# Fitting a helical minibinder to PAP11

How can a bundle of helices cover a surface that is greasy, uneven and interrupted by charges? This site on Arabidopsis thaliana probable plastid-lipid-associated protein 11, chloroplastic (PAP11), combines aromatic rings and a proline-containing loop with lysines and glutamates. A binder has to shield the nonpolar groups from water while leaving the charges solvated or paired.

Target sequence: CSIFANPAQRAKRKLLELISEEDRGLRTQKDPKKRDEIVNAIESMTVIGRSSITTDDSLSATWRLLWTTEKEQLFIIEKAGLFGTTAGDVLQVIDVNKRILNNVITFPPDGVFFVRSDIDIASPQRVNFRFNSAVLRGKNWELPLPPFGKGWFENVYMDGEIRVAKDIRGDYLIVDRAPYNWTESFV

Starting minibinder, 120 residues: DPLEELWKLLEALERFARALKLDPESPEAYLEAAKALLRLAKALARLAVEEDRAGNYQEALLLYFQAIWALFRALFELELALEQETDPSRREQLERLIKELEDKIREYLERARQLEEKLS

Backbone model:
């Protein structure tokens, strides 16, 4: 480790500090000043990541949610208490070679909601996606749900630890690489 | 598959609402979507009660979870309506409806949990 942190490392640390107590974005929804601070830090990361390829094989991972502005995801996380649980890890499971994206919300100990999607690489930083199917699963049951949606996201910054993305609706996503792989296998 | 047929009906209802050329980002459009989902949830719950009475506990359980999911979707639509609504009286009405839907979700969840116990 260098004794002189470079500007990119400093910008990354600042971003991670800013989001660290935002409850994955739930607190940010009610704090426009904090949102502006985080968005400004994201723009710094965008500049650092400009011209990089963020859609190569290193995009294939189980990514774990650190922070987002996406309203539907945050609504599900916020309302987990109605179901007697809390939202656990929230994941994007990406395999570039198989052209797959699964969006996952876990509800310990047995619950999971996940959406299967196809993806294609549109540019060095942009991924198009289309939802194929969705499933809500509990301890002894599984409920297929109608899929809805398509769009794109751009990974404006990616390294060995984190990924920062912006999507077609102007929402932001910050994720890190989970220390595990998630699969949808059942029993 | 009866579950698959129910989801086809839900998709048709959502398409119908969109075909009415409602502005999908207006409080009125979100409210109408929520009302349709609430009506659907009540119908699903009535079917669940019928299956429960017939001893078809797995069928009843799945119908209750479908009703709960419809109510949960309705809540999301109401939150979007509330975000866009500026009139204090209308905001208060939306907040009351949100609470009503939350209470109904808790009610149906209790029934679903009782059915899960019968099945385990």
């Amino acid at each position: 480790c260098s004794i002189f942190a470079n500007p990119a490392q400093r910008a990354k640390r600042k971003l991670l500090e800013l989001i660290s107590e935002e409850d994955r974005g739930l607190r940010t929804q009610k704090d426009p000043k904090k949102r502006d601070e985080i968005v400004n830090a994201i723009e710094s990361m965008t500049v650092i990541g400009r011209s990089s390829i963020t859609t190569d094989d290193s995009l294939s991972a189980t990514w774990r949610l650190l922070w987002t502005t996406e309203k539907e995801q945050l609504f599900i996380i916020e309302k987990a208490g109605l179901f007697g649980t809390t939202a656990g890890d929230v994941l994007q499971v990406i395999d570039v070679n198989k052209r797959i994206l699964n969006n996952v919300i876990t509800f310990p100990p047995d619950g999971v909601f996940f959406v299967r999607s196809d993806i294609d690489i549109a540019s060095p930083q942009r991924v198009n996606f289309r939802f194929n199917s969705a499933v809500l699963r509990g301890k002894n049951w599984e409920l297929p749900l109608p899929p809805f949606g398509k769009g794109w996201f751009e990974n404006v910054y990616m390294d060995g630890e984190i990924r920062v993305a912006k999507d077609i609706r102007g929402d932001y996503l910050i994720v890190d690489r989970a220390p595990y792989n998630w699969t949808e296998s059942f029993v | 598959d009866p579950l698959e047929e129910l989801w086809k009906l839900l998709e048709a209802l959502e398409r119908f609402a969109r075909a009415l050329k409602l502005d999908p980002e207006s409080p009125e459009a979100y409210l109408e979507a929520a009302k349709a989902l609430l009506r659907l949830a009540k119908a699903l719950a009535r079917l669940a009660v019928e299956e429960d009475r017939a001893g078809n506990y797995q069928e009843a359980l799945l119908l209750y979870f479908q009703a709960i999911w419809a109510l949960f979707r309705a809540l999301f639509e109401l939150e979007l309506a509330l975000e866009q609504e500026t009139d204090p009286s209308r905001r208060e009405q939306l907040e009351r409806l949100i609470k009503e839907l939350e209470d109904k979700i808790r009610e149906y969840l209790e029934r679903a949990r009782q059915l899960e116990e019968k099945l385990s």

All structures and changes in binding here are computed, not measured. Each variant is built on, and compared with, the best design so far, called the reference.

## A33L

In summary, A33L is predicted to be a neutral change. Binder position 33, in helix 2, makes no lasting contact with the target as alanine or leucine. Binder Trp7, Leu10 and Glu14 gain contacts with target Pro144, Pro146 and Phe148, respectively, to no evident benefit. The starting design remains the reference.

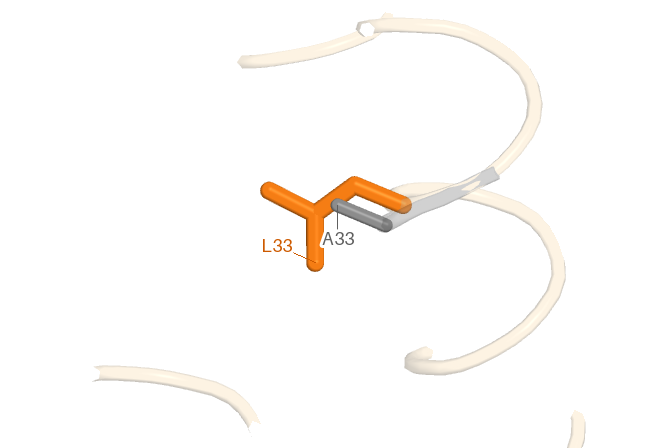
A33L, with the old side chain gray and the new one orange; target residues, blue in close-ups, are too distant to appear here. These views use one predicted model apiece and draw its polar contacts as dashes; the discussion ignores those that don't recur across predictions.

## W7Y+R18K+F72Y

Incorporating W7Y+R18K+F72Y is expected to reduce affinity sharply. In the reference, binder Phe72 in helix 3 nestles among target Phe75, Ile76, Lys79 and Phe83. In binder helix 1, Trp7 rests on target Pro146, while Arg18 has no regular partner.

The variant cannot be placed reliably on the target, so its contacts are unknown. Burying a tyrosine hydroxyl at position 72 may be costly, as may shrinking the ring at position 7, but no mutation is tested separately. All are discarded.

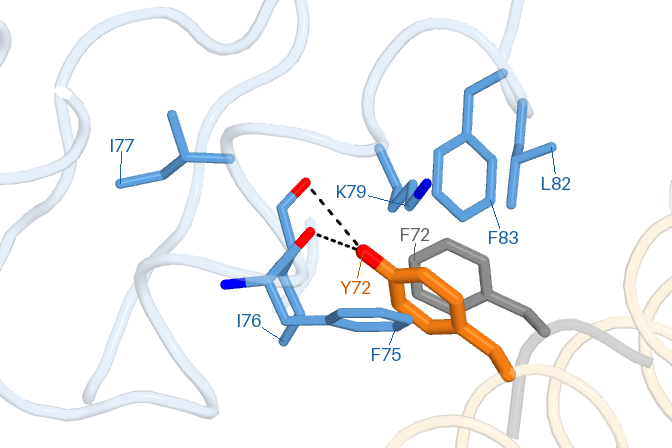
F72Y with target Phe75, Ile76, Ile77, Lys79, Leu82 and Phe83.

## I68M

With I68M, predicted binding improves greatly over the reference. Binder residue 68, in helix 3, lies against target Phe83 both before and after, and binder Leu61 now reaches target Trp141.

Isoleucine branches near the backbone, whereas methionine is longer and more flexible, with a polarizable sulfur that suits aromatic rings. It plausibly fits the same partner better and lets the helix settle against the target. This variant becomes the reference.

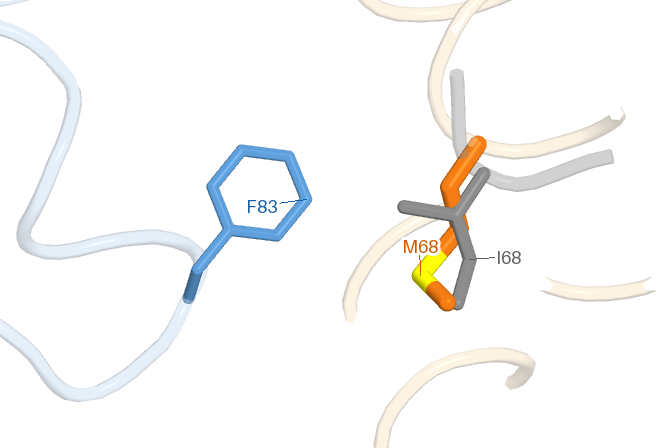
I68M beside target Phe83.

## E77Y+L109M

The computed verdict on E77Y+L109M is affinity-neutral. Binder position 77, in helix 3, stays out of the interface, and position 109, in helix 4, touches target Phe83 with either side chain. Methionine near this ring is apparently no automatic advantage.

Target Pro146 loses binder Trp69 but gains binder Glu11 and Glu14, while binder Arg18 forms a salt bridge with target Glu72. Neither mutation is kept.

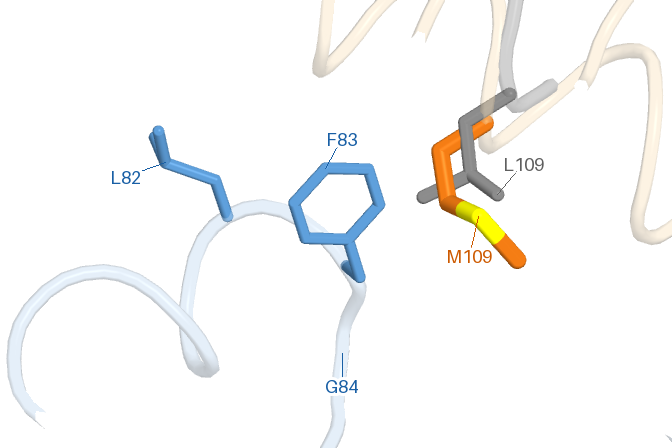
L109M with target Leu82, Phe83 and Gly84.

## L3Y+L6V+R113I

The L3Y+L6V+R113I variant is modelled to bind about as strongly as the reference. Binder positions 3 and 6, in helix 1, have no persistent target partner before or after. In helix 4, binder Arg113 donates a hydrogen bond to the backbone of target Phe83, which an isoleucine side chain cannot do.

Binder Ala17 gains target Phe148, and binder Trp69 trades target Pro146 for Phe113. Binder Trp7 and Gln66 let go of target Pro146 and Leu143, respectively. Gains may offset losses, and the reference stands.

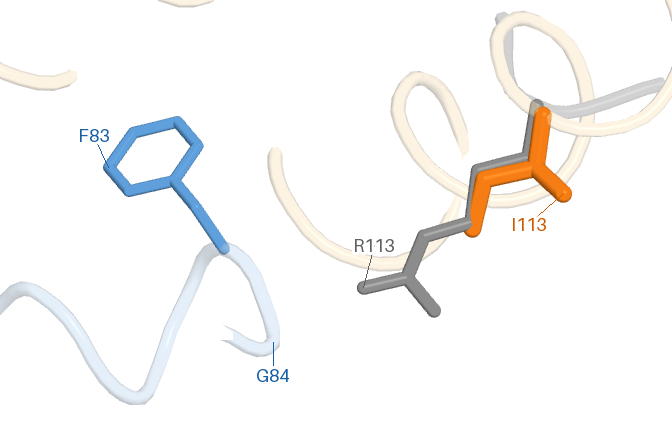
R113I with target Phe83 and Gly84.

## L9A+F16L+A70L

Consider L9A+F16L+A70L: predicted affinity is neither raised nor lowered. Binder positions 9 and 16 in helix 1 and 70 in helix 3 do not engage the target in either design. Binder Trp7 and Leu10 pick up target Phe148, while the salt bridge from binder Arg73 to target Glu72 disappears. The variant is set aside.

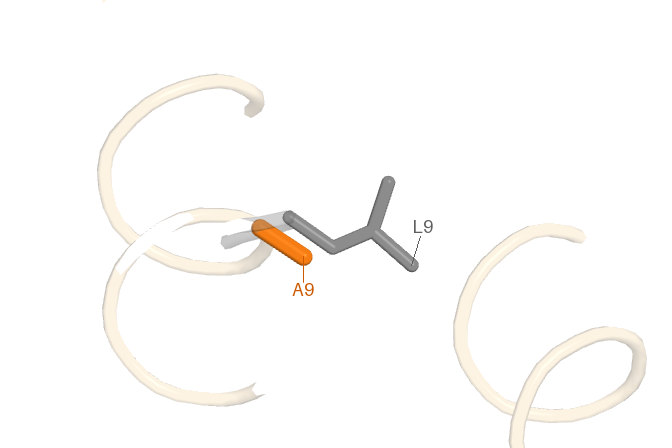
L9A, with no target residue near enough to draw.

## A70L

A70L alone amounts to a neutral change in predicted binding. The larger side chain still finds no target partner, and binder Arg73 again loses its salt bridge to target Glu72, suggesting that this pairing contributes little. The reference is unchanged.

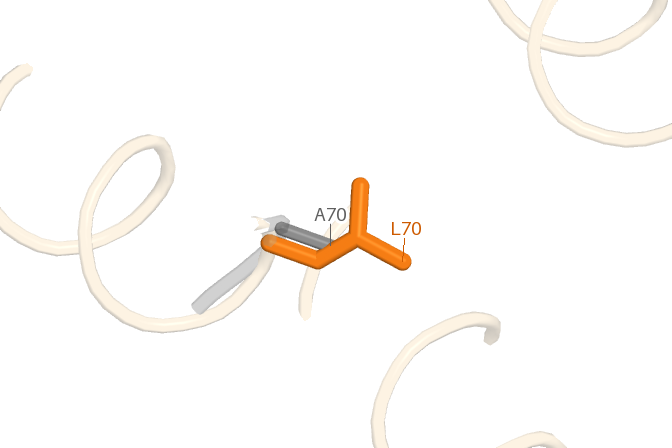
A70L, with no target residue in range.

## L9A+A70L

Incorporating L9A+A70L is expected to boost affinity slightly. Neither binder position holds a target contact before or after, so contacts do not explain the gain.

Since A70L alone is neutral, L9A seems to contribute, perhaps by adjusting the bundle together with Leu70. The benefit is small and is absent when F16L accompanies the pair. Both mutations join I68M in the reference.

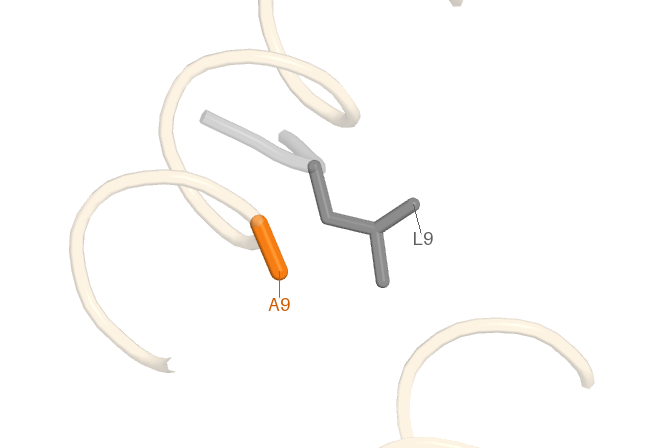
The L9A site, too far from the target for any of its residues to appear.

## L40A+L109M+R113Y

With L40A+L109M+R113Y, modelled binding holds steady. Binder position 40, in helix 2, remains outside the interface. Binder Met109 preserves the packing against target Phe83, but Tyr113 gives up arginine's hydrogen bond to that residue's backbone.

Binder Glu79 gains a salt bridge to target Lys79, binder Phe65 reaches target Leu136, and helix 1 both gains and loses contacts along target Pro146 to Phe148. Replacing binder Arg113 again looks tolerable, but nothing is carried forward.

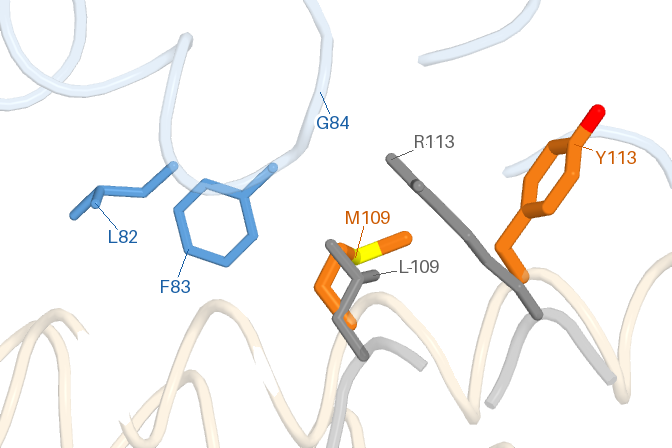
L109M and R113Y with target Leu82, Phe83 and Gly84.

## L47A

The prediction for L47A is affinity-neutral. Neither leucine nor alanine at this helix 2 position engages the target. Binder Leu3 and Leu6 gain contacts along target Pro144 to Pro146, while binder Trp7 loses target Leu145 and binder Glu14 loses target Phe148. Helix 1 seems to exchange comparable contacts, and the reference stays.

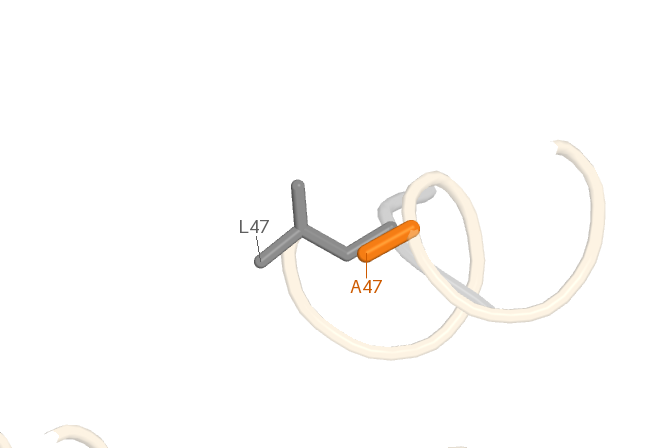
L47A, with no target residue close enough to show.

## F16L+A33L+E77Q

The F16L+A33L+E77Q variant is computed to bind about as well as the reference. These binder positions, in helices 1, 2 and 3, lack stable target contacts with either set of side chains. Binder Trp7 slips off target Pro147 at no apparent cost. The mutations are dropped.

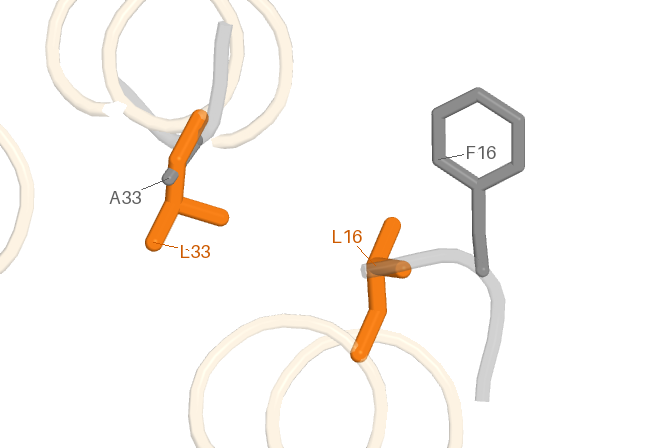
F16L and A33L, with the old binder overlaid on the new pose and no target residue nearby.

## A17L+L47A

Consider A17L+L47A: relative to the reference, predicted affinity is slightly raised. Binder positions 17, in helix 1, and 47, in helix 2, have no consistent target partner before or after, leaving no direct explanation.

L47A alone is neutral on the same reference, which points to A17L or the combination. Adding bulk to one helix while trimming another might subtly reshape the bundle. This variant becomes the reference.

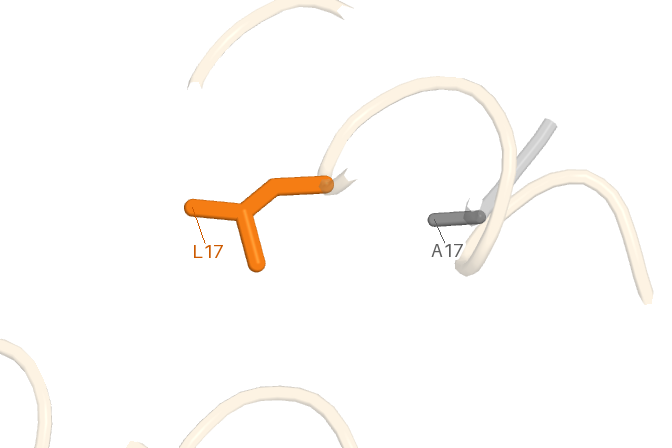
A17L, with the old binder superimposed on the new pose and no target residue in range.

## I105F

In summary, I105F leaves predicted binding about the same. Both side chains at this helix 4 position touch target Leu82 and Phe83. Binder Phe65 gains target Phe83, binder Phe72 gains target Leu82, and binder Glu14 shifts from target Phe148 to Pro146.

However, binder Met68 loses target Phe83 and binder Leu62 loses target Leu143. The added ring may simply redistribute packing in an already filled region. It is not retained.

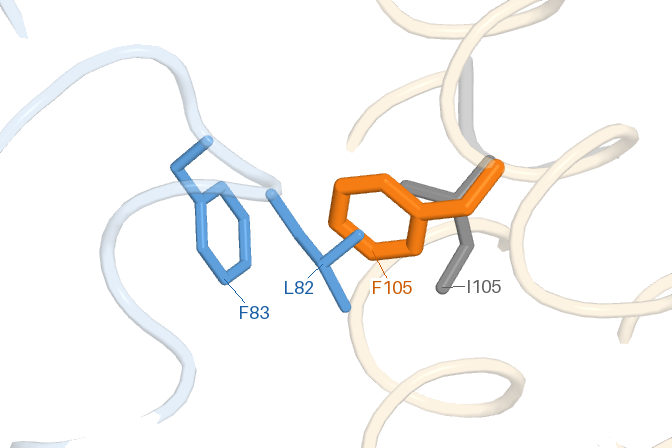
I105F with target Leu82 and Phe83.

## W69M

Incorporating W69M is not expected to alter affinity. In helix 3, binder Trp69 lies against target Phe113 and Leu145, whereas methionine meets target Phe83, Leu136 and Leu145. In binder helix 1, Leu3 and Leu6 gain contacts as Trp7 and Glu14 lose some. A flexible nonpolar chain apparently substitutes for the indole without improving on it, so Trp69 stays.

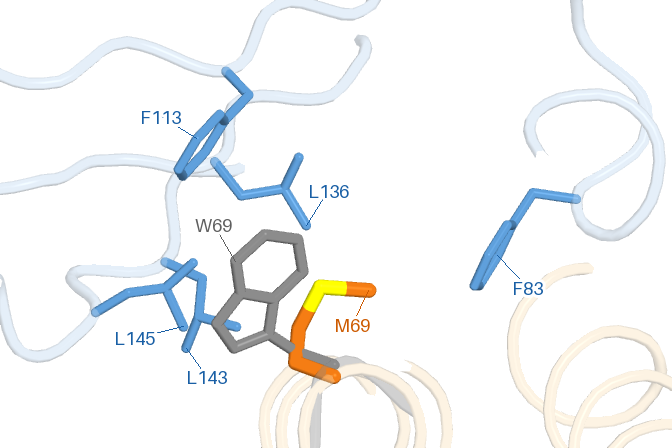
W69M with target Phe83, Phe113, Leu136, Leu143 and Leu145.

## L9A+A17L+L47A+I68M+A70L

The best design overall carries these five mutations. It is predicted to bind far better than the start, with a confidently modelled interface.

Final sequence: DPLEELWKALEALERFLRALKLDPESPEAYLEAAKALLRLAKALARAAVEEDRAGNYQEALLLYFQAMWLLFRALFELELALEQETDPSRREQLERLIKELEDKIREYLERARQLEEKLS

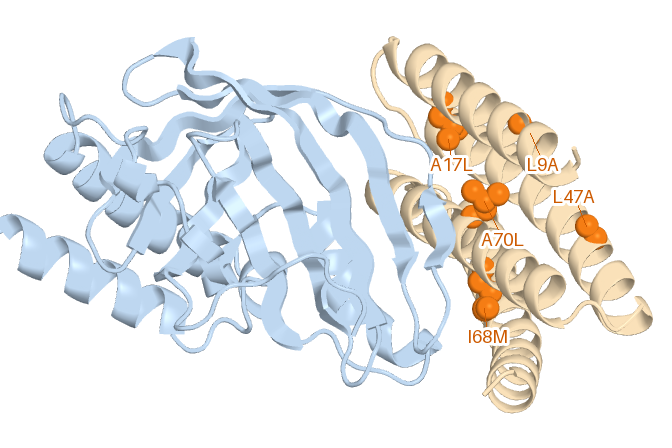
The final complex, with the target pale blue, the binder pale orange and side chains that differ from the start as orange spheres.

## What PAP11 asks of a binder

The predictions favor a broad nonpolar face built on binder helix 3. The clearest preference is for flexible methionine over isoleucine at position 68, against target Phe83. Binder Phe72, Leu75 and Phe76 cover target Phe75, while binder Ile105 and Leu109 add nonpolar packing around target Phe83.

Binder Leu61, Leu62 and Phe65 meet target Trp141, and binder Trp7 lies along target Pro144 to Pro147. Binder position 69 accepts tryptophan or methionine. Polar contacts link binder Glu83 to target Lys71 and binder Glu116 to target Trp141, though these, like much of the packing, are untested by mutation.

The predictions argue against combining W7Y, R18K and F72Y, so keeping binder Trp7 and Phe72 is the cautious choice. Extra bulk at binder position 105 brings no expected benefit, and mutations outside the interface bring slight predicted gains at most. New contacts often appear without better computed binding; what this site seems to reward is a better fit against its aromatic surface.